# A minibinder against a bacterial phosphotyrosine protein phosphatase I domain

The target is a bacterial phosphotyrosine protein phosphatase I domain-containing protein.

Target sequence: MNHLLFVCSQNRLRSPTAEHVFSAYRSVECMSAGTNNDAEVALSGELVEWADIIFVMEKAHRNKLSSKFKRHLAGKRVICLDIPDDYEYMQEELVQLLKTRVSRHVPDLAAGGLAVHPADMR

Starting binder: SLAQAEREIEEARQKLQRNLSNQESLFIAAMSKGGLSKQDRADNKQDFEDEVHVAHLIFEKRVESVLAAYAASQ

In silico complex, binder last:
Amino acid sequence: MNHLLFVCSQNRLRSPTAEHVFSAYRSVECMSAGTNNDAEVALSGELVEWADIIFVMEKAHRNKLSSKFKRHLAGKRVICLDIPDDYEYMQEELVQLLKTRVSRHVPDLAAGGLAVHPADMR
Amino acid sequence: SLAQAEREIEEARQKLQRNLSNQESLFIAAMSKGGLSKQDRADNKQDFEDEVHVAHLIFEKRVESVLAAYAASQ
Repeated sequence: MNHLLFVCSQNRLRSPTAEHVFSAYRSVECMSAGTNNDAEVALSGELVEWADIIFVMEKAHRNKLSSKFKRHLAGKRVICLDIPDDYEYMQEELVQLLKTRVSRHVPDLAAGGLAVHPADMR
Repeated sequence: SLAQAEREIEEARQKLQRNLSNQESLFIAAMSKGGLSKQDRADNKQDFEDEVHVAHLIFEKRVESVLAAYAASQ
């Protein structure tokens, strides 16, 4: 099971969109956080330790991650998606960018199928 | 299986307890250093509270994933 962590500044738009989109896949568990102290979920050492792959939206996020959490990053892949702060939560263009760029780095993403949680599973 | 789901949730609970114990130890060590300003102590407390919150979020995410997988297998 790969643990994917998505990081932007405020954890309101880009990184929660990524978490929602990729939580649909059974092969991964996803969380998201922000680099700013006032983010919805603030990035922390425990969250960095939990992650196998960390996706940041911009180089500035990678710089903050590396400066504050260096000791937690040993052996972790940190990938910058280069997605600017130009999108609303779940905006279709953002979802497409995320799917394209994240899937390049998670080659077995669809192998486990989708996480299905229908109301009629009873 | 239900037994597998229960075992996985218990493992997640045990990991949560280890994480919380580790964070408490780190907090105690940080607060025991000499030369801490008032701001340093407030920052240490905020960092501790953030890490405790994240530990619970990780646990909740794992439980959600286990239950979703169990429901899909019914």

All structures and binding outcomes here are computed predictions, with no experiment behind them.

## The periphery and the first helix

Round 1 swaps Leu67Gln into the starting binder, and predicted binding stays about the same. Leu67, on the binder's second helix, has no stable contact with the target, so there is probably little to lose. The glutamine variant cannot be placed reliably, and the starting binder remains the best design so far.

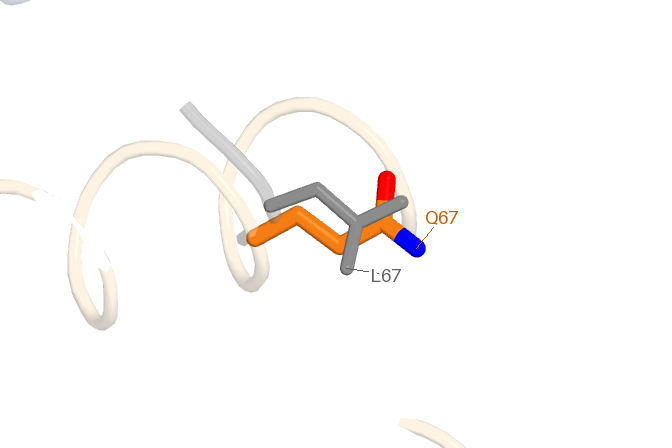
Leu67Gln, with no target residue near enough to draw; close-ups show the old side chain in gray, the new one in orange and target residues in blue. Only one of the repeated predictions is pictured each time, with dashes for its possible hydrogen bonds; the text goes by what most predictions agree on, which may be fewer bonds.

In round 2, Asn19Tyr gives a poorer predicted binder and is dropped. Asn19, on the binder's first helix, lies against target Glu46 and hydrogen-bonds to it. A bulky, rigid ring may fit badly there, though the variant's pose is too uncertain to confirm this.

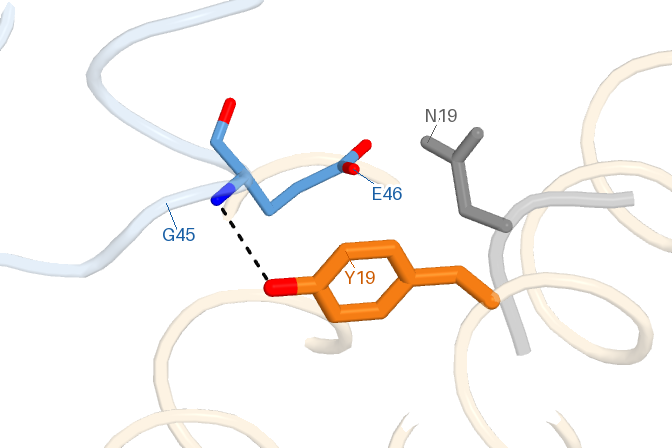
Asn19Tyr beside target Gly45 and Glu46.

## The hydrophobic patch and its acidic border

Round 3 tries Ile58Phe, which is predicted to bind more weakly. From the second helix, Ile58 nestles among target Met31, Glu46, Leu47 and Trp50, a largely hydrophobic patch. Phenylalanine is also hydrophobic but yields no dependable pose, suggesting that size and shape matter here. The binder keeps isoleucine.

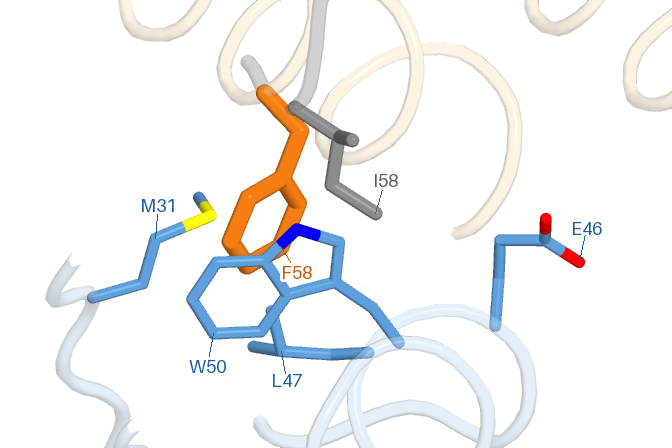
Ile58Phe laid onto the earlier design's pose, among target Met31, Glu46, Leu47 and Trp50.

With Lys61Phe in round 4, the design is expected to be a weaker binder. Lys61, a helical turn further along, forms a salt bridge with target Glu19, hydrogen-bonds to the backbone of target Cys30 and rests against target Met31. The variant's placement is uncertain, but a phenyl ring can supply neither polar interaction, and the swap is set aside.

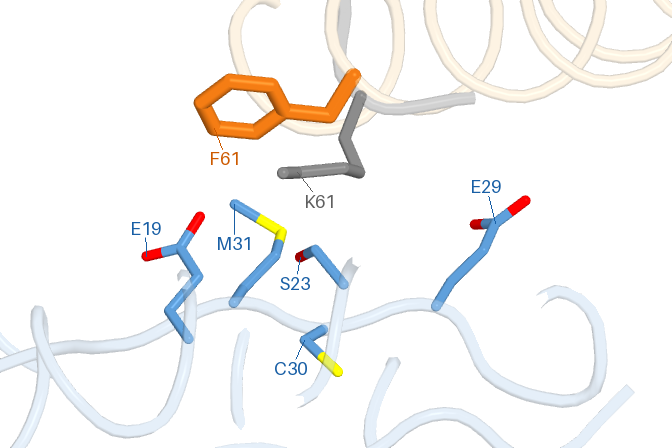
Lys61Phe laid onto the earlier design's pose, near target Glu19, Cys30 and Met31.

Lys61Asn, in round 5, is also a poorer predicted binder than the start. Asparagine can donate hydrogen bonds, but it is uncharged and probably too short to reach lysine's partners. No reliable pose is available to check that reading. Lysine stays.

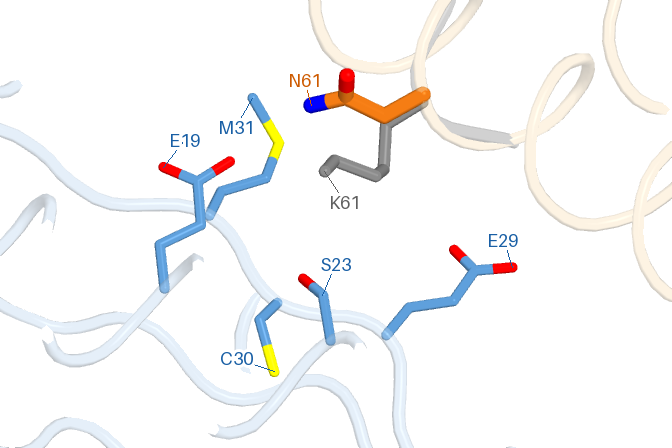
Lys61Asn laid onto the earlier design's pose, near target Glu19, Cys30 and Met31.

Round 6 makes the swap Arg62Leu, and predicted binding weakens. The binder's Arg62 forms a salt bridge with Glu29 on a target strand. Leucine's position is unresolved, but it offers that carboxylate no charged partner, which is the likely cost. The starting binder is still the best design so far.

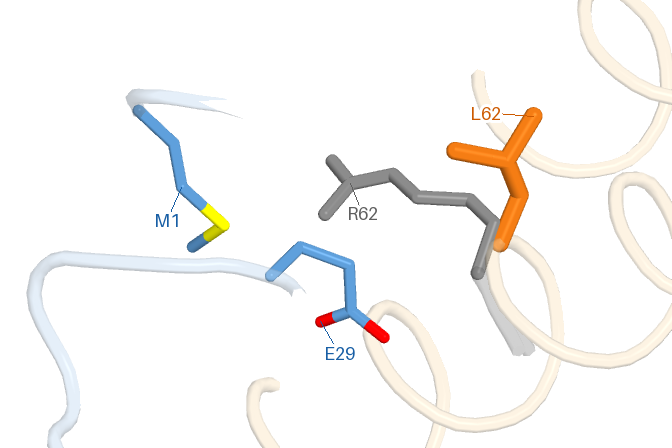
Arg62Leu with target Met1 and Glu29.

## Around target Glu46, Ala42 and Glu29

In round 7, Asn19Met is predicted to bind far more tightly and becomes the best design so far. Methionine gives up the hydrogen bond to target Glu46 while still lying against that residue, and the binder's Glu51 now leans on it too. A flexible, nonpolar chain may settle along the glutamate's carbons better than asparagine or tyrosine does in this design, although such modest contact changes do not fully explain so large a gain.

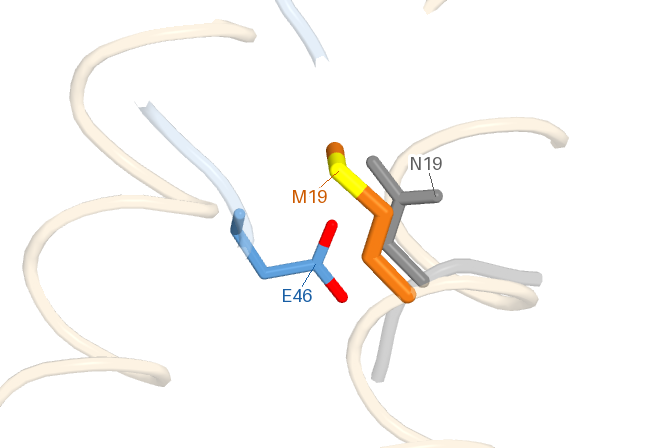
Asn19Met beside target Glu46.

Round 8 adds Asp50Asn, making a better predicted binder that is carried forward with Met19. Asp50, on the second helix, only grazes Ala42 in a target loop, whereas asparagine sits against it and hydrogen-bonds to its backbone. The amide can donate a hydrogen bond where a carboxylate cannot, which plausibly accounts for the gain.

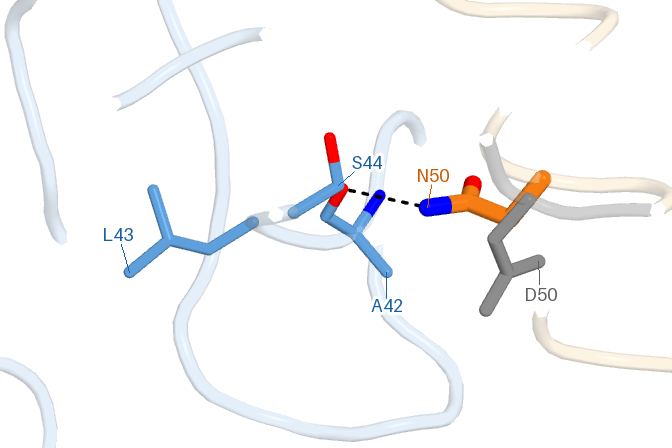
Asp50Asn alongside target Ala42, Leu43 and Ser44.

Arg62Tyr follows in round 9 and is expected to be a far weaker binder. The salt bridge to target Glu29 gives way to a glancing touch. Nearby, binder Lys61 loses contact with target Met31, and binder Ser65 with target Glu29. Together with the leucine result, this suggests that a long, positive side chain holds this stretch of helix against the target, and arginine is retained.

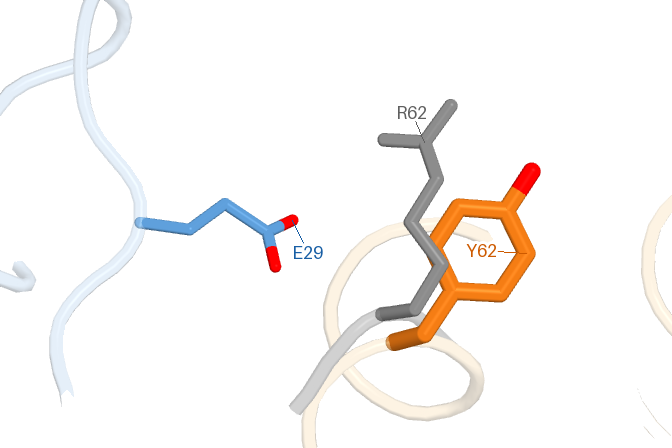
Arg62Tyr opposite target Glu29.

Round 10, Gln23His, leaves predicted binding essentially unchanged. At this first-helix position, histidine touches and hydrogen-bonds to target Glu46 just as glutamine does, while binder Ile58 picks up contact with the same residue. The two polar side chains appear to do the same job, and the best design so far keeps Gln23.

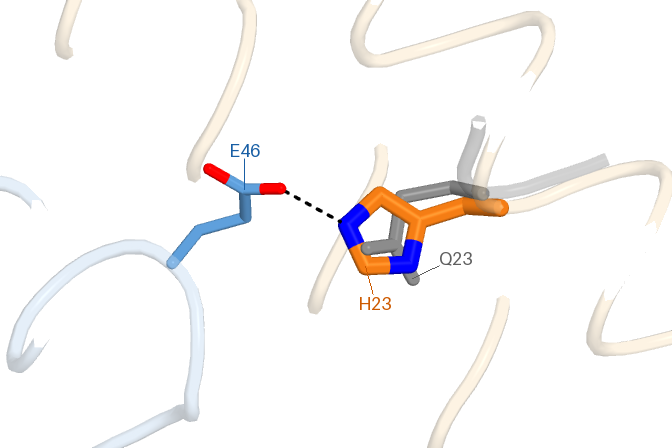
Gln23His beside target Glu46.

## The target's loop and helix from Val41 to Leu47

Round 11 tests Glu51Gln, a far poorer predicted binder that is not kept. Binder Glu51 hydrogen-bonds to target Ser44 and to the backbone of target Gly45 and Glu46, while resting against Ser44 and Glu46. Glutamine retains only the hydrogen bond to Ser44, and target Met31 trades its contact with binder Lys61 for one with binder Leu57. The lost backbone bonds are the likeliest cause, since the start of a helix exposes NH groups that favor a well-placed acceptor.

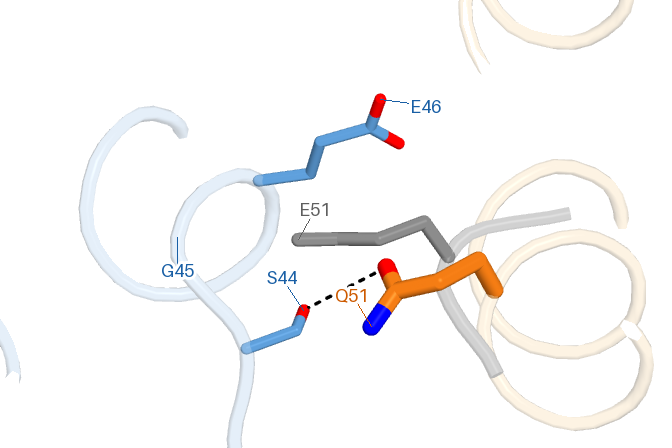
Glu51Gln with target Ser44, Gly45 and Glu46.

In round 12, Val54Pro is predicted to bind much more weakly and is discarded. Proline keeps valine's contact with target Leu47 and adds one with target Ser44. However, binder Asn50 loses its hydrogen bond to target Ala42, and binder Glu51 loses both its bond to target Ser44 and its packing against target Glu46. Proline lacks a backbone NH and may distort the second helix in the middle of the binding face.

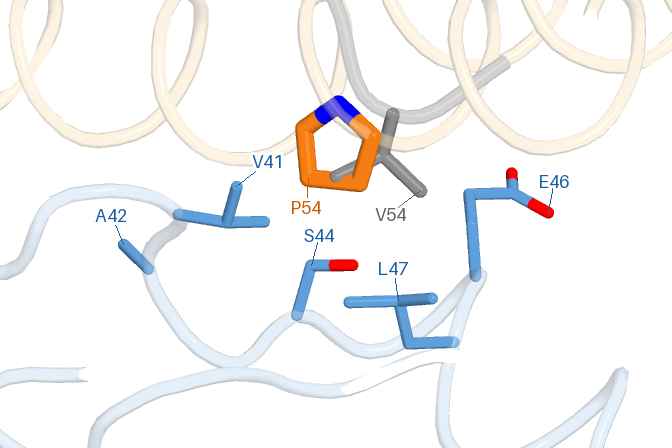
Val54Pro among target Val41, Ala42, Ser44, Glu46 and Leu47.

Round 13 tries Val54Ala, which is expected to be a far stronger binder and becomes the best design so far. Alanine still touches target Leu47. Binder Asp47 gains a salt bridge with target Lys68, and binder Glu51 settles against target Gly45, though it also comes near the like charge of target Glu46. A small, helix-friendly residue probably lets the binder seat more snugly. The hydrogen bonds to target Ala42 and Ser44 disappear here too, so their loss alone cannot explain the proline result.

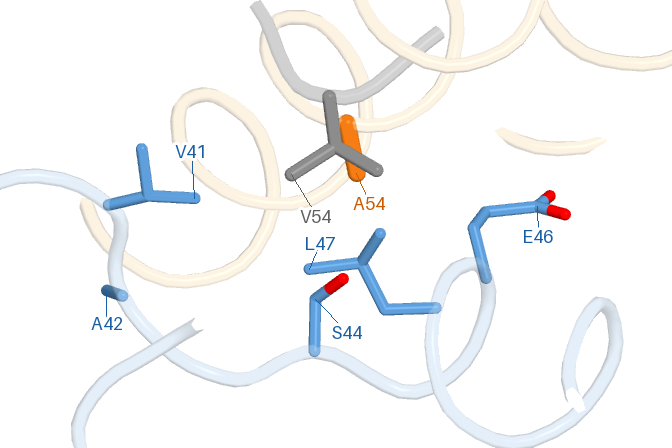
Val54Ala among target Val41, Ala42, Ser44, Glu46 and Leu47.

Asn50Asp, in round 14, restores the starting residue with no appreciable change in predicted binding. Aspartate only brushes target Ala42 and Ser44, while binder Glu51 regains its hydrogen bond to the latter. With Ala54 in the binder, Asn50 touches target Ala42 but no longer bonds to its backbone, which may be why the amide now matters little. Asn50 is retained.

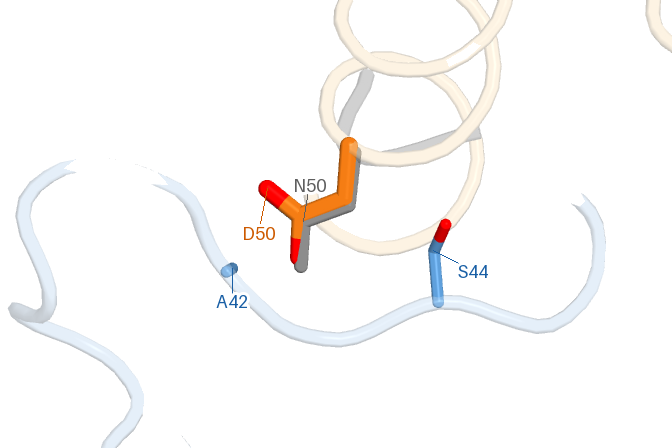
Asn50Asp near target Ala42 and Ser44.

Round 15 brings Glu51Asn, predicted to bind about as tightly as the best design so far, which keeps glutamate. Asparagine no longer rests against target Ser44 and Gly45, but it preserves the contact with target Glu46 and the backbone hydrogen bonds to Gly45 and Glu46. Binder Lys61 also gains contact with target Glu29. Those backbone bonds seem to matter more than charge, with the caveat that glutamine, which loses them, is tested in a binder still carrying Val54.

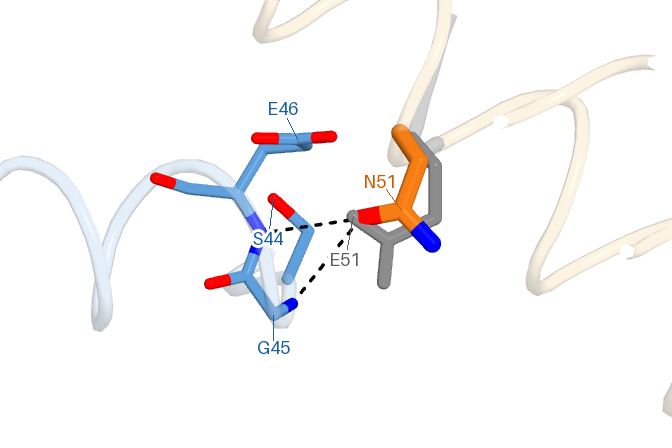
Glu51Asn with target Ser44, Gly45 and Glu46.

## The side chains of target Glu46 and Lys68

In round 16, Met19Asn makes an equally good predicted binder, or nearly so. Asparagine again lies against target Glu46 and hydrogen-bonds to it. Methionine stays, but its large earlier advantage evidently depends on the rest of the design, perhaps fading once the second helix is better seated.

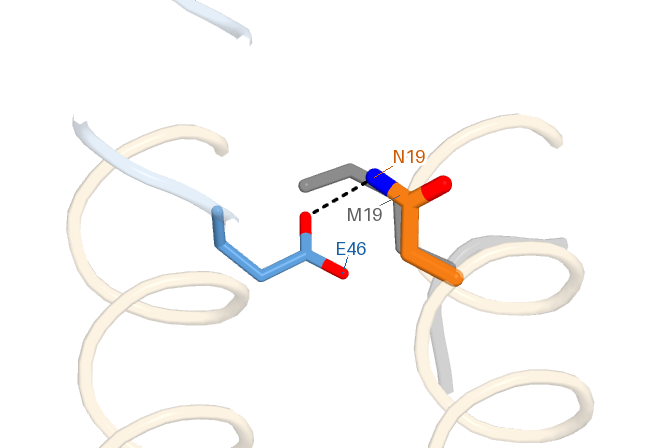
Met19Asn beside target Glu46.

Round 17 swaps Asp47Glu, and expected binding holds level. The longer side chain loses the salt bridge to target Lys68 and finds no lasting partner. That bridge therefore looks dispensable and is unlikely to be the main benefit of Val54Ala. The binder keeps Asp47.

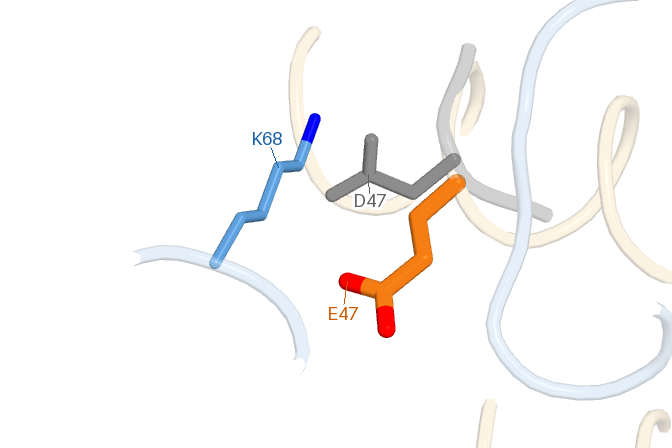
Asp47Glu near target Lys68.

## The second helix against target Leu47 and Met31

Ala54Trp, in round 18, is predicted to bind far more weakly and is not adopted. Alanine fits against target Leu47 with just a methyl group, and the tryptophan variant has no trustworthy pose. The large indole probably cannot fit between the binder helix and the target, consistent with alanine's advantage over valine.

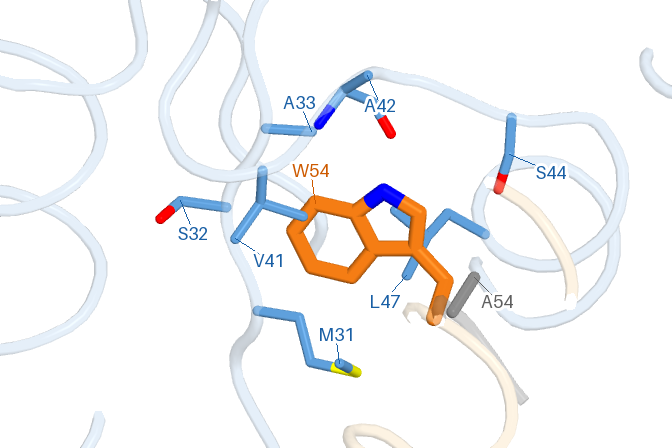
Ala54Trp laid onto the earlier design's pose, with target residues including Met31, Val41, Ser44 and Leu47.

Round 19 tests Lys61Ile and yields a poorer predicted binder, so lysine stays. Isoleucine maintains contact with target Met31 but loses the salt bridge to target Glu19 and the hydrogen bond to the backbone of target Cys30. As with phenylalanine and asparagine, the missing feature appears to be a positive group on a long chain.

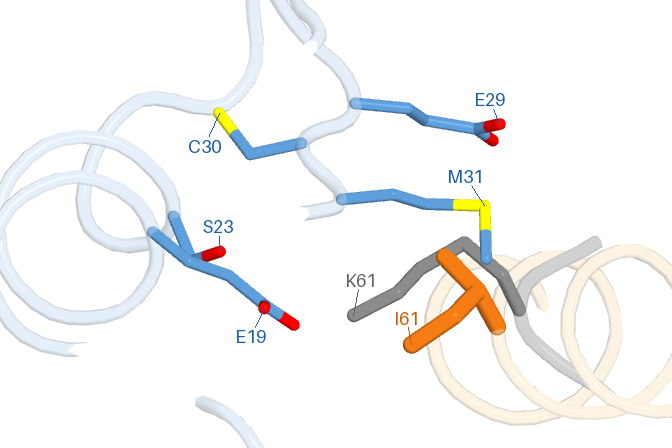
Lys61Ile near target Glu19, Cys30 and Met31.

## The whole interface

The best design overall is that of round 13, Asn19Met + Asp50Asn + Val54Ala. It is predicted to bind far more tightly than the start, and its interface is modelled with confidence.

Final binder: SLAQAEREIEEARQKLQRMLSNQESLFIAAMSKGGLSKQDRADNKQDFENEVHAAHLIFEKRVESVLAAYAASQ

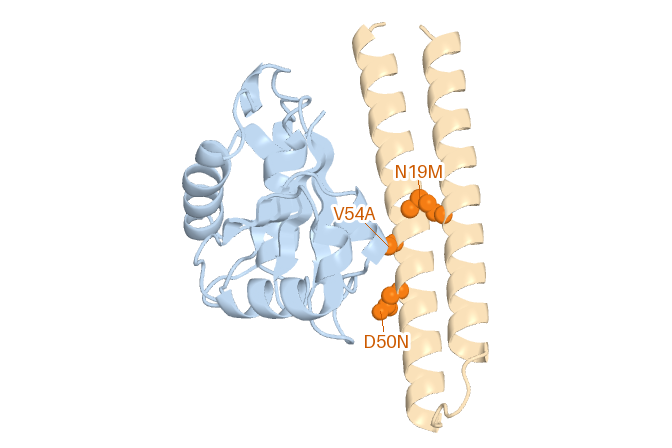
The final complex, with the target in pale blue, the binder in pale orange and the side chains of Asn19Met + Asp50Asn + Val54Ala as orange spheres.

The predictions favor a helix lying close against the target's hydrophobic patch. Binder position 54 does best with a small, helix-compatible alanine facing target Leu47, while binder Ile58 fits among target Met31, Glu46, Leu47 and Trp50. Beside them, the long, positive side chains of binder Lys61 and Arg62 pair with target Glu19 and Glu29, and every replacement tried weakens predicted binding. Binder position 51 appears to need an acceptor that reaches the backbone of target Gly45 and Glu46, as glutamate and asparagine do.

There is more freedom elsewhere on the binder. Position 23 accepts glutamine or histidine. With Ala54 present, methionine or asparagine serves at 19, aspartate or glutamate at 47, and asparagine or aspartate at 50, each tested singly. Binder Leu57 and Ser65 touch target Val41 and Glu29, respectively, but their preferences are untested.

The predictions argue against proline or tryptophan at binder position 54, glutamine at 51, tyrosine at 19, phenylalanine at 58, and giving up the positive charge at 61 or 62.